The starting design was a 112-residue nanobody against the NAD(+) diphosphatase of Corynebacterium argentoratense. All structures and binding effects here were inferred by computation, and none was observed experimentally.

Target: MDADPQETYPRIDPAIIVAVRNKDTLLMARNAQRPGFFSLIAGYVSVEETIEDTVARELMEETGLRCHNVQYWGSQPWRNNTLMLGFFADSDGVVVGEPDGELEEIRWMTRHDIEALGKEQLPNPASIARRMINEWIHDQPRRP

Starting design: EVQLVESGGGLVQAGGSLRLSCVASGITGDLDDVAWYRQPPGNERDWVATILPALPYYADSVKGRFTVSRDNAKNTLYLQMNSLEPEDTATYYCWDDDRGIWGQGTLVTVSS

Structure prediction before any mutation:
């Protein structure tokens, strides 16, 4: 009677990655483990946390910044059964908290600043991080 | 220490095929963020293909002709190149994004 085969489901760990805008700049972050390499703010969703709250929490913890206008962009499967969830957000750039020290450097970069980085200083072109950076770069041209 | 070694390059006529290999040694874990780039003579290195972690991604110039694949049991990344054109002539490199290292390169020459 109860001979149905038992189903198993893979465990998928959600993580957010957020491209944060302030005027004509994008927030870029460098991890101490890889000098000169810049990417976006990312972190795992915590127990009983929404992905939207994760964006705000990770940004505050790593940079001390608040954000608003958080908008889902897209997703990408990642290693170790991770699902990366990409967002754009805005910030006024005012540091109101103490960063947790995970990041060695954060910088507000213009499109020119990012375009001046070498290929080894940016994420792989196929990564969600790079695709989000490229979308922001090409979304609106810089005005004089 | 981690090393990436490309092989499989050579001379091939236009329309032909080649299969490149990139073998990683000294790694801990899988080859999850490894990509193919190429450097045509006298030009900058250009991205060709990436597999992340199971999904392939391609530059527009190679879509439909090249196939990237990976065998984690052998720590090897592959690039199957079909319908080769003279414009595909380049030194092909693999790049490990997590570790920030390049391989030595393997030369592919496509004659008309």
């Amino acid at each position: 009677m109860d001979a149905d085969p038992q189903e198993t489901y893979p465990r998928i760990d959600p993580a957010i990655i957020v491209a944060v805008r302030n005027k004509d700049t994008l927030l870029m972050a460098r991890n101490a483990q890889r000098p000169g390499f810049f990417s976006l703010i990312a972190g795992y969703v915590s127990v009983e946390e929404t992905i939207e709250d994760t964006v705000a929490r990770e940004l505050m913890e790593e940079t001390g910044l608040r954000c608003h206008n958080v908008q889902y962009w897209g997703s990408q499967p990642w290693r170790n059964n991770t699902l990366m969830l990409g967002f754009f957000a805005d910030s006024d750039g005012v540091v109101v908290g103490e960063p947790d020290g995970e990041l060695e450097e954060i910088r507000w970069m213009t499109r020119h600043d990012i375009e001046a980085l070498g290929k080894e200083q940016l994420p792989n072109p196929a990564s969600i991080a790079r695709r989000m950076i490229n979308e922001w770069i090409h979304d609106q041209p810089r005005r004089p | 220490e981690v090393q990436l070694v490309e092989s499989g390059g050579g001379l091939v006529q236009a329309g032909g095929s080649l299969r490149l290999s990139c073998v990683a040694s000294g790694i801990t874990g899988d080859l999850d963020d490894v990509a193919w780039y190429r450097q045509p003579p006298g030009n900058e290195r250009d991205w060709v293909a990436t597999i992340l972690p199971a999904l392939p991604y391609y530059a527009d110039s190679v879509k439909g002709r090249f196939t990237v694949s990976r065998d984690n049991a052998k720590n090897t990344l592959y690039l199957q190149m079909n319908s080769l054109e003279p414009e595909d002539t380049a030194t092909y490199y693999c790049w490990d994004d997590d570790r920030g290292i390049w391989g030595q390169g393997t030369l592919v020459t496509v004659s008309s």

Residues are numbered sequentially along each chain, not by an antibody scheme. The binder's CDR2 lay across the target's Gln76–Arg79 strand and Asn124–Ser127 loop. Binder Asp33 in CDR1 and Asp98 in CDR3 formed salt bridges with target Arg79, and Asp97 paired with target Arg34. From the framework, Trp47 rested on target Pro125 and Trp102 on Glu120. Each trial mutated the best design so far, the parent sequence.

Trial 1 combined Y57D and G100W. Against the target, this form was predicted to perform far worse than the parent sequence. Binder Tyr57 had hydrogen-bonded to target Gln76 and leaned on Ala126, while Gly100 had only grazed target Arg34. The variant could not be placed reliably, so the lost ring and the added bulk both remained suspects.

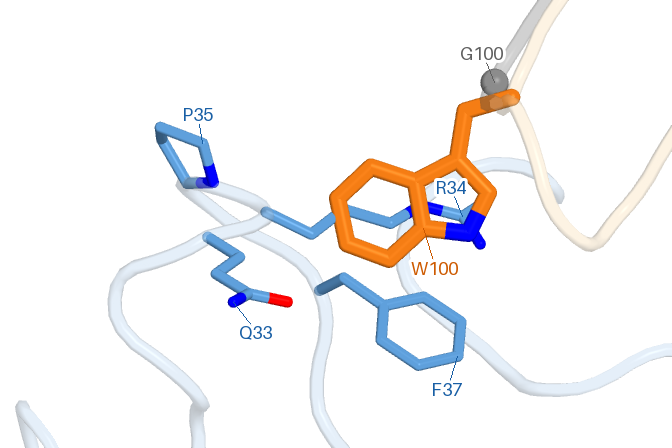
G100W, with the variant laid onto the earlier design's pose, near target Gln33, Arg34, Pro35 and Phe37 (old side chain gray, new one orange, target blue). In every panel, a dashed line is a polar contact in that particular model; the text counts only contacts that most of the models share.

Trial 2 was L55R. Carrying it, the binder was expected to attach less firmly. Its Leu55 had rested against target Pro77, a nonpolar contact that a charged side chain might make less well, but the variant's position on the target was uncertain.

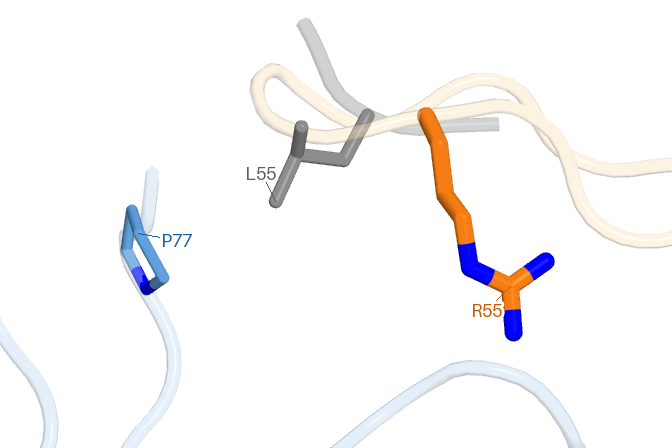
L55R beside target Pro77.

Trial 3 paired D33G with G100Q. This variant was modelled as about as effective a binder as the parent sequence. Binder Gly33 gave up the salt bridge to target Arg79, and Gln100 merely brushed target Arg34 and Phe37. The bridge seemed dispensable, unless the glutamine compensated.

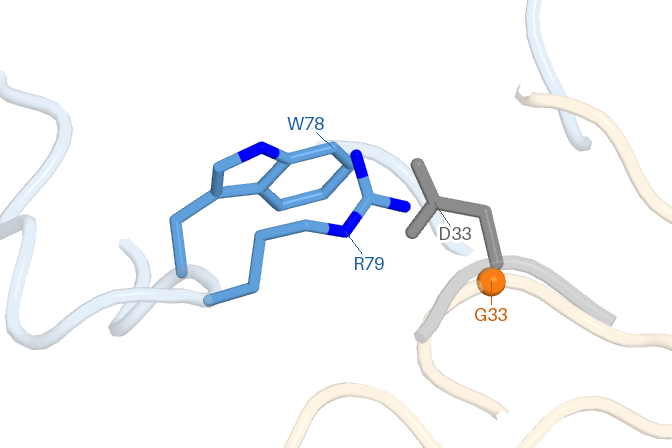
D33G beside target Trp78 and Arg79.

Trial 4 tested L55E. The binder with it was predicted to bind far less avidly than the parent sequence. No dependable pose emerged. Either charge had now been unfavorable in place of the leucine that met target Pro77, suggesting that this contact preferred a nonpolar partner.

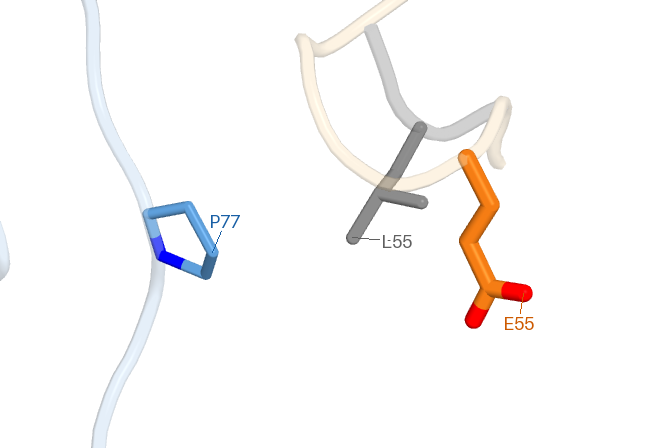
L55E beside target Pro77.

Trial 5 brought in L52I and Y57E. Together they hurt predicted binding. Binder Leu52 had nestled against target Trp78 and Ser127, where isoleucine's earlier branching might fit differently, and Y57E removed the hydroxyl that met target Gln76. With the pose unresolved, neither mutation could be singled out.

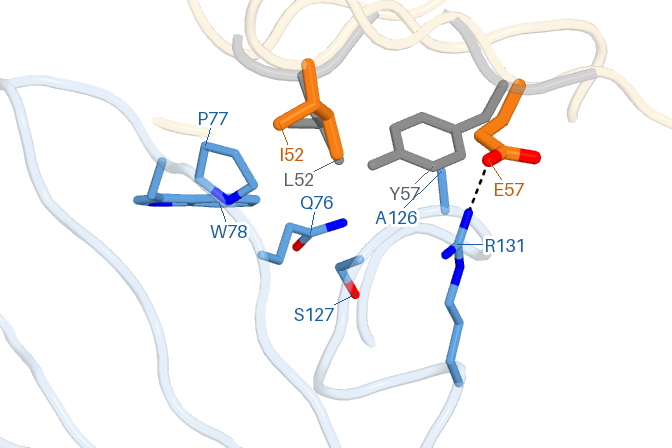
L52I and Y57E among target Gln76, Pro77, Trp78, Ala126, Ser127 and Arg131.

Trial 6 combined D32N and L55F. This form was computed to perform on a par with the parent sequence. Binder Asn32 lay against target Arg79 as the aspartate had, while Phe55 made no lasting contact. Binder Glu44 gained a salt bridge to target Lys119 and Leu52 left Ser127, so gains and losses may have cancelled. The starting design remained the parent sequence.

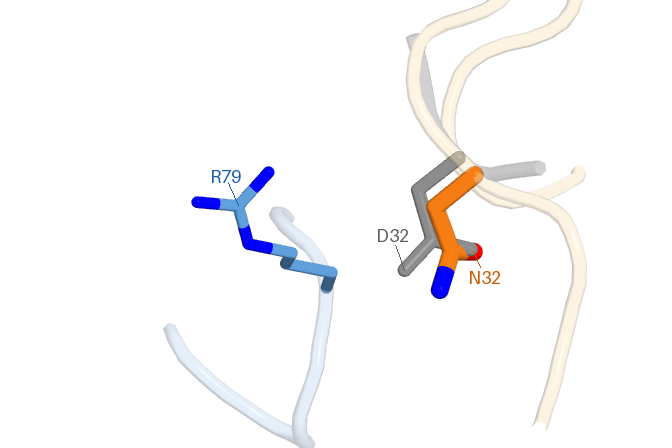
D32N beside target Arg79.

Trial 7 paired D33N with Y57E. Carrying both, the binder was predicted to attach far more firmly, and this became the parent sequence. Binder Asn33 traded the Arg79 salt bridge for contact with target Trp78 and a hydrogen bond to Asn124, a role suited to a small neutral amide. Glu57 lost the Gln76 bond but stayed on target Ala126 and formed a salt bridge with Arg131.

Elsewhere, binder Asp97 gave up its bridge to target Arg34 and reached Pro123 and the Asn124 backbone, while Glu44 paired with target Lys119. Since Y57E had also appeared in the weaker trial 5, its value apparently depended on its companion, and the credit belonged to the pair.

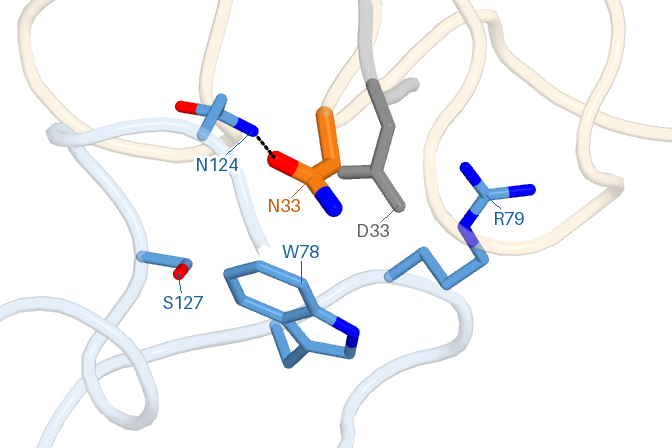
D33N among target Trp78, Arg79, Asn124 and Ser127.

Trial 8 introduced V34I and P56I. The variant was a stronger predicted binder, and both mutations were carried forward. Neither position touched the target consistently, before or after. Binder Asp32 regained a contact with target Arg79 lost in trial 7, while the Glu44–Lys119 bridge and Asp97–Pro123 contact lapsed. An indirect effect on loop shape was possible, but the contacts did not explain the gain.

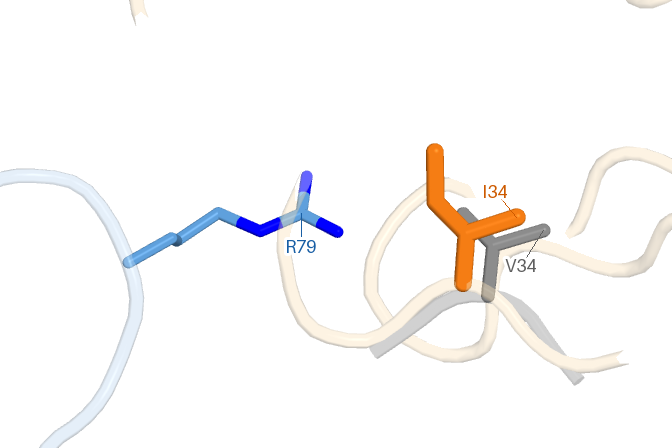
V34I, shown with target Arg79.

Trial 9 was T50V. The binder with it was expected to bind less avidly than the parent sequence. Binder Thr50 had hydrogen-bonded to target Asn124 and touched Ala126. Valine, similar in shape but lacking the hydroxyl, kept only a close contact with Asn124. Binder Tyr37 also left that residue, and Pro53 left target Pro77, suggesting that the hydroxyl helped seat the surrounding surface.

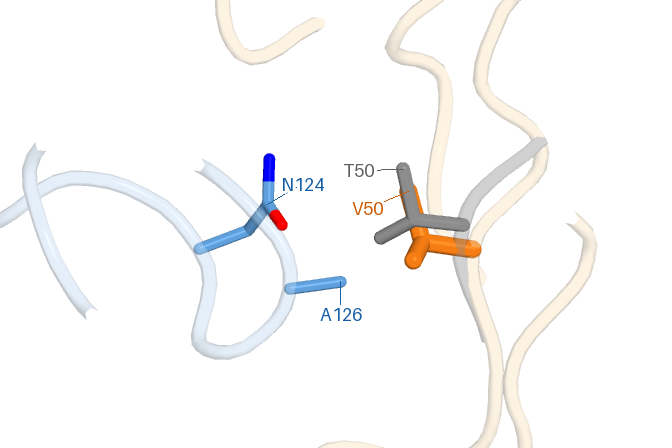
T50V beside target Asn124 and Ala126.

Trial 10 returned to L55R on the current parent sequence. It left predicted binding about the same and was not kept. By now binder Leu55 had no regular target contact to lose, which may explain the difference from trial 2. Arg55 sat near the like charge of target Arg131, and binder Leu52 left Trp78 and Ala126, perhaps offset by a new hydrogen bond from binder Asn33 to the Arg79 backbone.

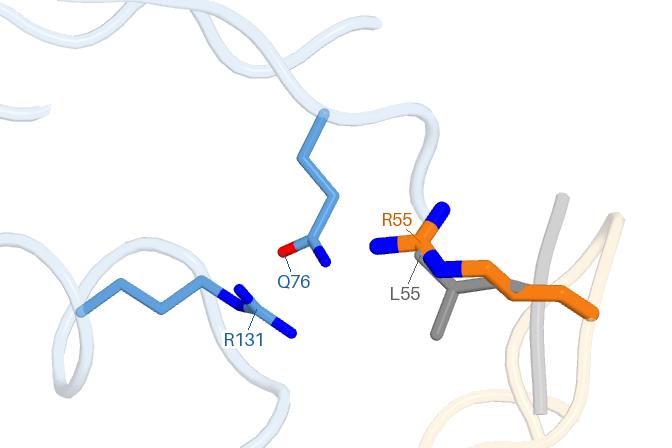
L55R near target Gln76 and Arg131.

Trial 11 combined N33W and D98E. This form was modelled to perform far worse than the parent sequence. Binder Trp33 spread over target Gln76, Trp78, Arg79, Ala126 and Ser127, but lacked the hydrogen bond to Asn124. Glu98 kept the Arg79 salt bridge yet lost the aspartate's hydrogen bond to Trp78, and binder Leu52 also left Trp78. Broader contact apparently could not replace these specific interactions.

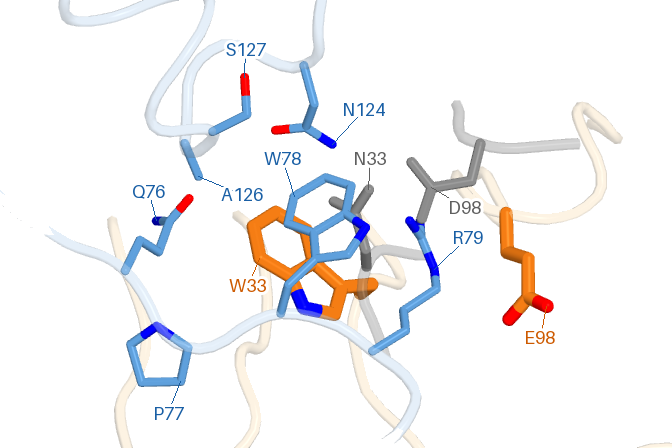
N33W and D98E among target Gln76, Pro77, Trp78, Arg79, Asn124, Ala126 and Ser127.

Trial 12 tested R99N. Carrying it, the binder was expected to attach more firmly, and the mutation was kept. Binder Arg99 had stood close to the positive charge of target Arg79. Neutral Asn99 only skimmed that residue and the target's Gln33–Pro35 loop, so the gain probably came from relieving repulsion.

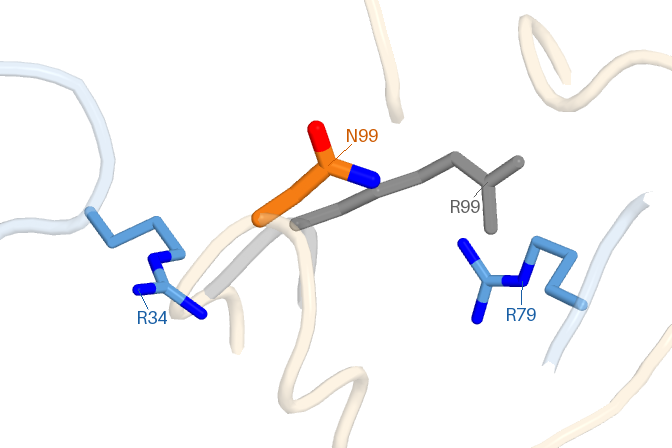
R99N near target Arg34 and Arg79.

Trial 13 was D97E. This variant was computed to be a stronger binder and became the parent sequence. Binder Glu97 preserved the aspartate's hydrogen bonds to the side chain and backbone of target Asn124. It added contacts with target Phe37 and Pro123, and its own backbone hydrogen-bonded to Arg34. The extra methylene seemed to let it span both target loops.

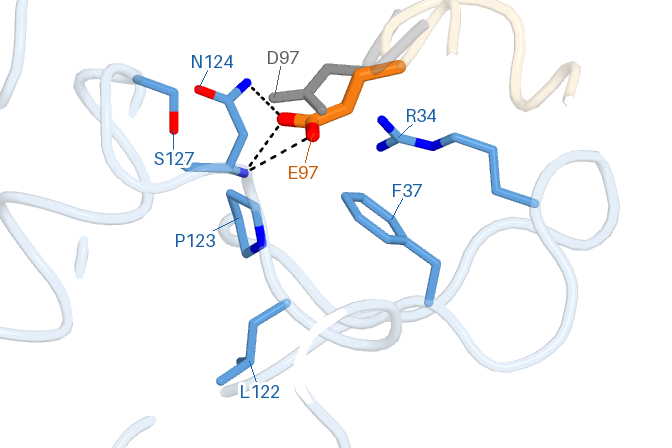
D97E among target Arg34, Phe37, Leu122, Pro123, Asn124 and Ser127.

Trial 14 introduced G100S. The binder with it was predicted to bind less avidly than the parent sequence. Binder Ser100 pressed against target Arg34, which glycine had hardly reached, while Glu97 lost its snug fit with Asn124. The serine may have nudged CDR3 out of place, although glutamine here had been tolerated alongside D33G in the starting design.

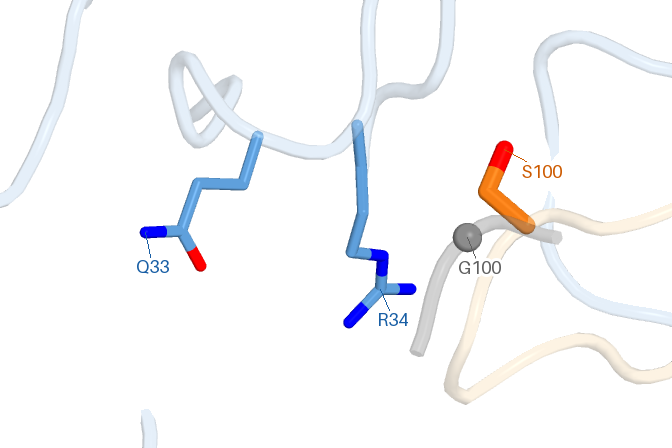
G100S beside target Gln33 and Arg34.

Trial 15 tested N33F. It badly hurt predicted binding. Binder Phe33 lay along target Gln76, Pro77 and Trp78 but could not hydrogen-bond to Asn124, and binder Asp32, Leu52 and Glu97 all lost contacts. Since glycine had been tolerated here in trial 3, crowding by the ring probably mattered beyond the missing bond, as it may have with tryptophan.

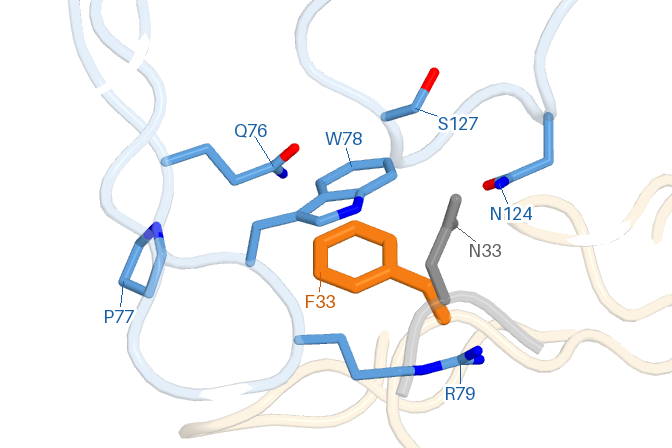
N33F among target Gln76, Pro77, Trp78, Arg79, Asn124 and Ser127.

Trial 16 was P53Y. This form was predicted to perform far worse than the parent sequence. Binder Pro53 had fitted against target Pro77 and Trp78, whereas tyrosine met Trp78 and Arg79. Binder Asp32 lost its hold on Arg79 and Asn33 left Trp78. The larger ring seemed to displace CDR1, a cost that new contacts with target Lys119, Glu120 and Ser127 did not repay.

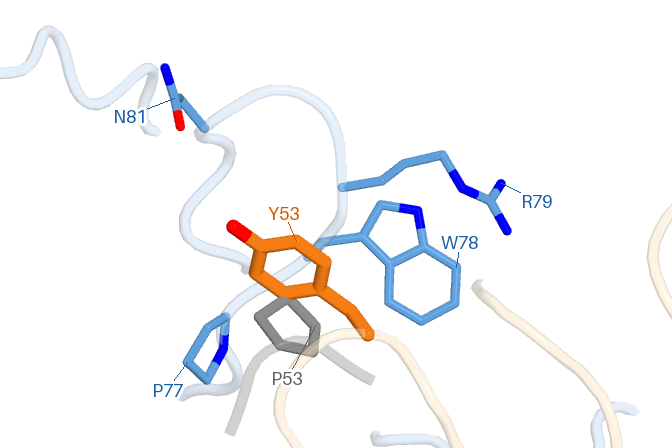
P53Y among target Pro77, Trp78, Arg79 and Asn81.

The best design was that of trial 13, carrying D33N, V34I, P56I, Y57E, D97E and R99N. It was predicted to bind far better than the starting design, with a confidently modelled interface.

Final design: EVQLVESGGGLVQAGGSLRLSCVASGITGDLDNIAWYRQPPGNERDWVATILPALIEYADSVKGRFTVSRDNAKNTLYLQMNSLEPEDTATYYCWDEDNGIWGQGTLVTVSS

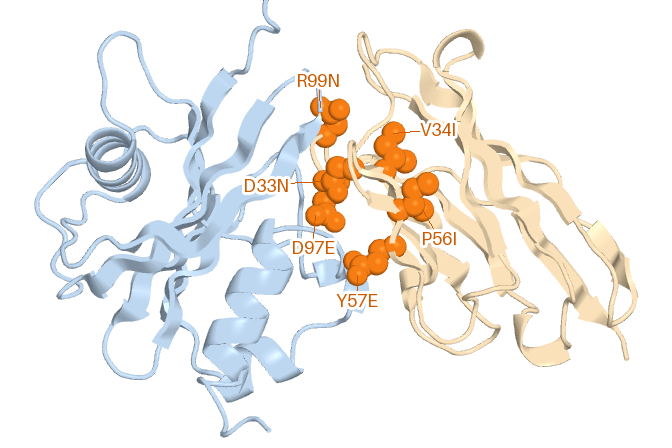
The final complex, with the target pale blue, the binder pale orange and side chains that differ from the start as orange spheres.

The predictions favored hydrogen-bonding side chains around target Asn124: a small amide at binder position 33, a hydroxyl at 50 and the longer acid at 97. Target Pro77 and Trp78 suited the compact nonpolar pair Leu52 and Pro53. The target's positive charges were met by binder acids, with Asp96 and Asp98 at Arg79, Glu57 at Arg131 and Asp46 at Lys119, while a neutral residue was favored at binder position 99. The binder's Trp47, Trp95 and Trp102 covered target Pro125, Phe37 and Glu120, though they were never varied.

The predictions disfavored aromatic bulk at binder positions 33 and 53, loss of the hydroxyl at 50, a positive charge beside target Arg79, serine in place of Gly100, and a charge at 55 while that position lay against target Pro77.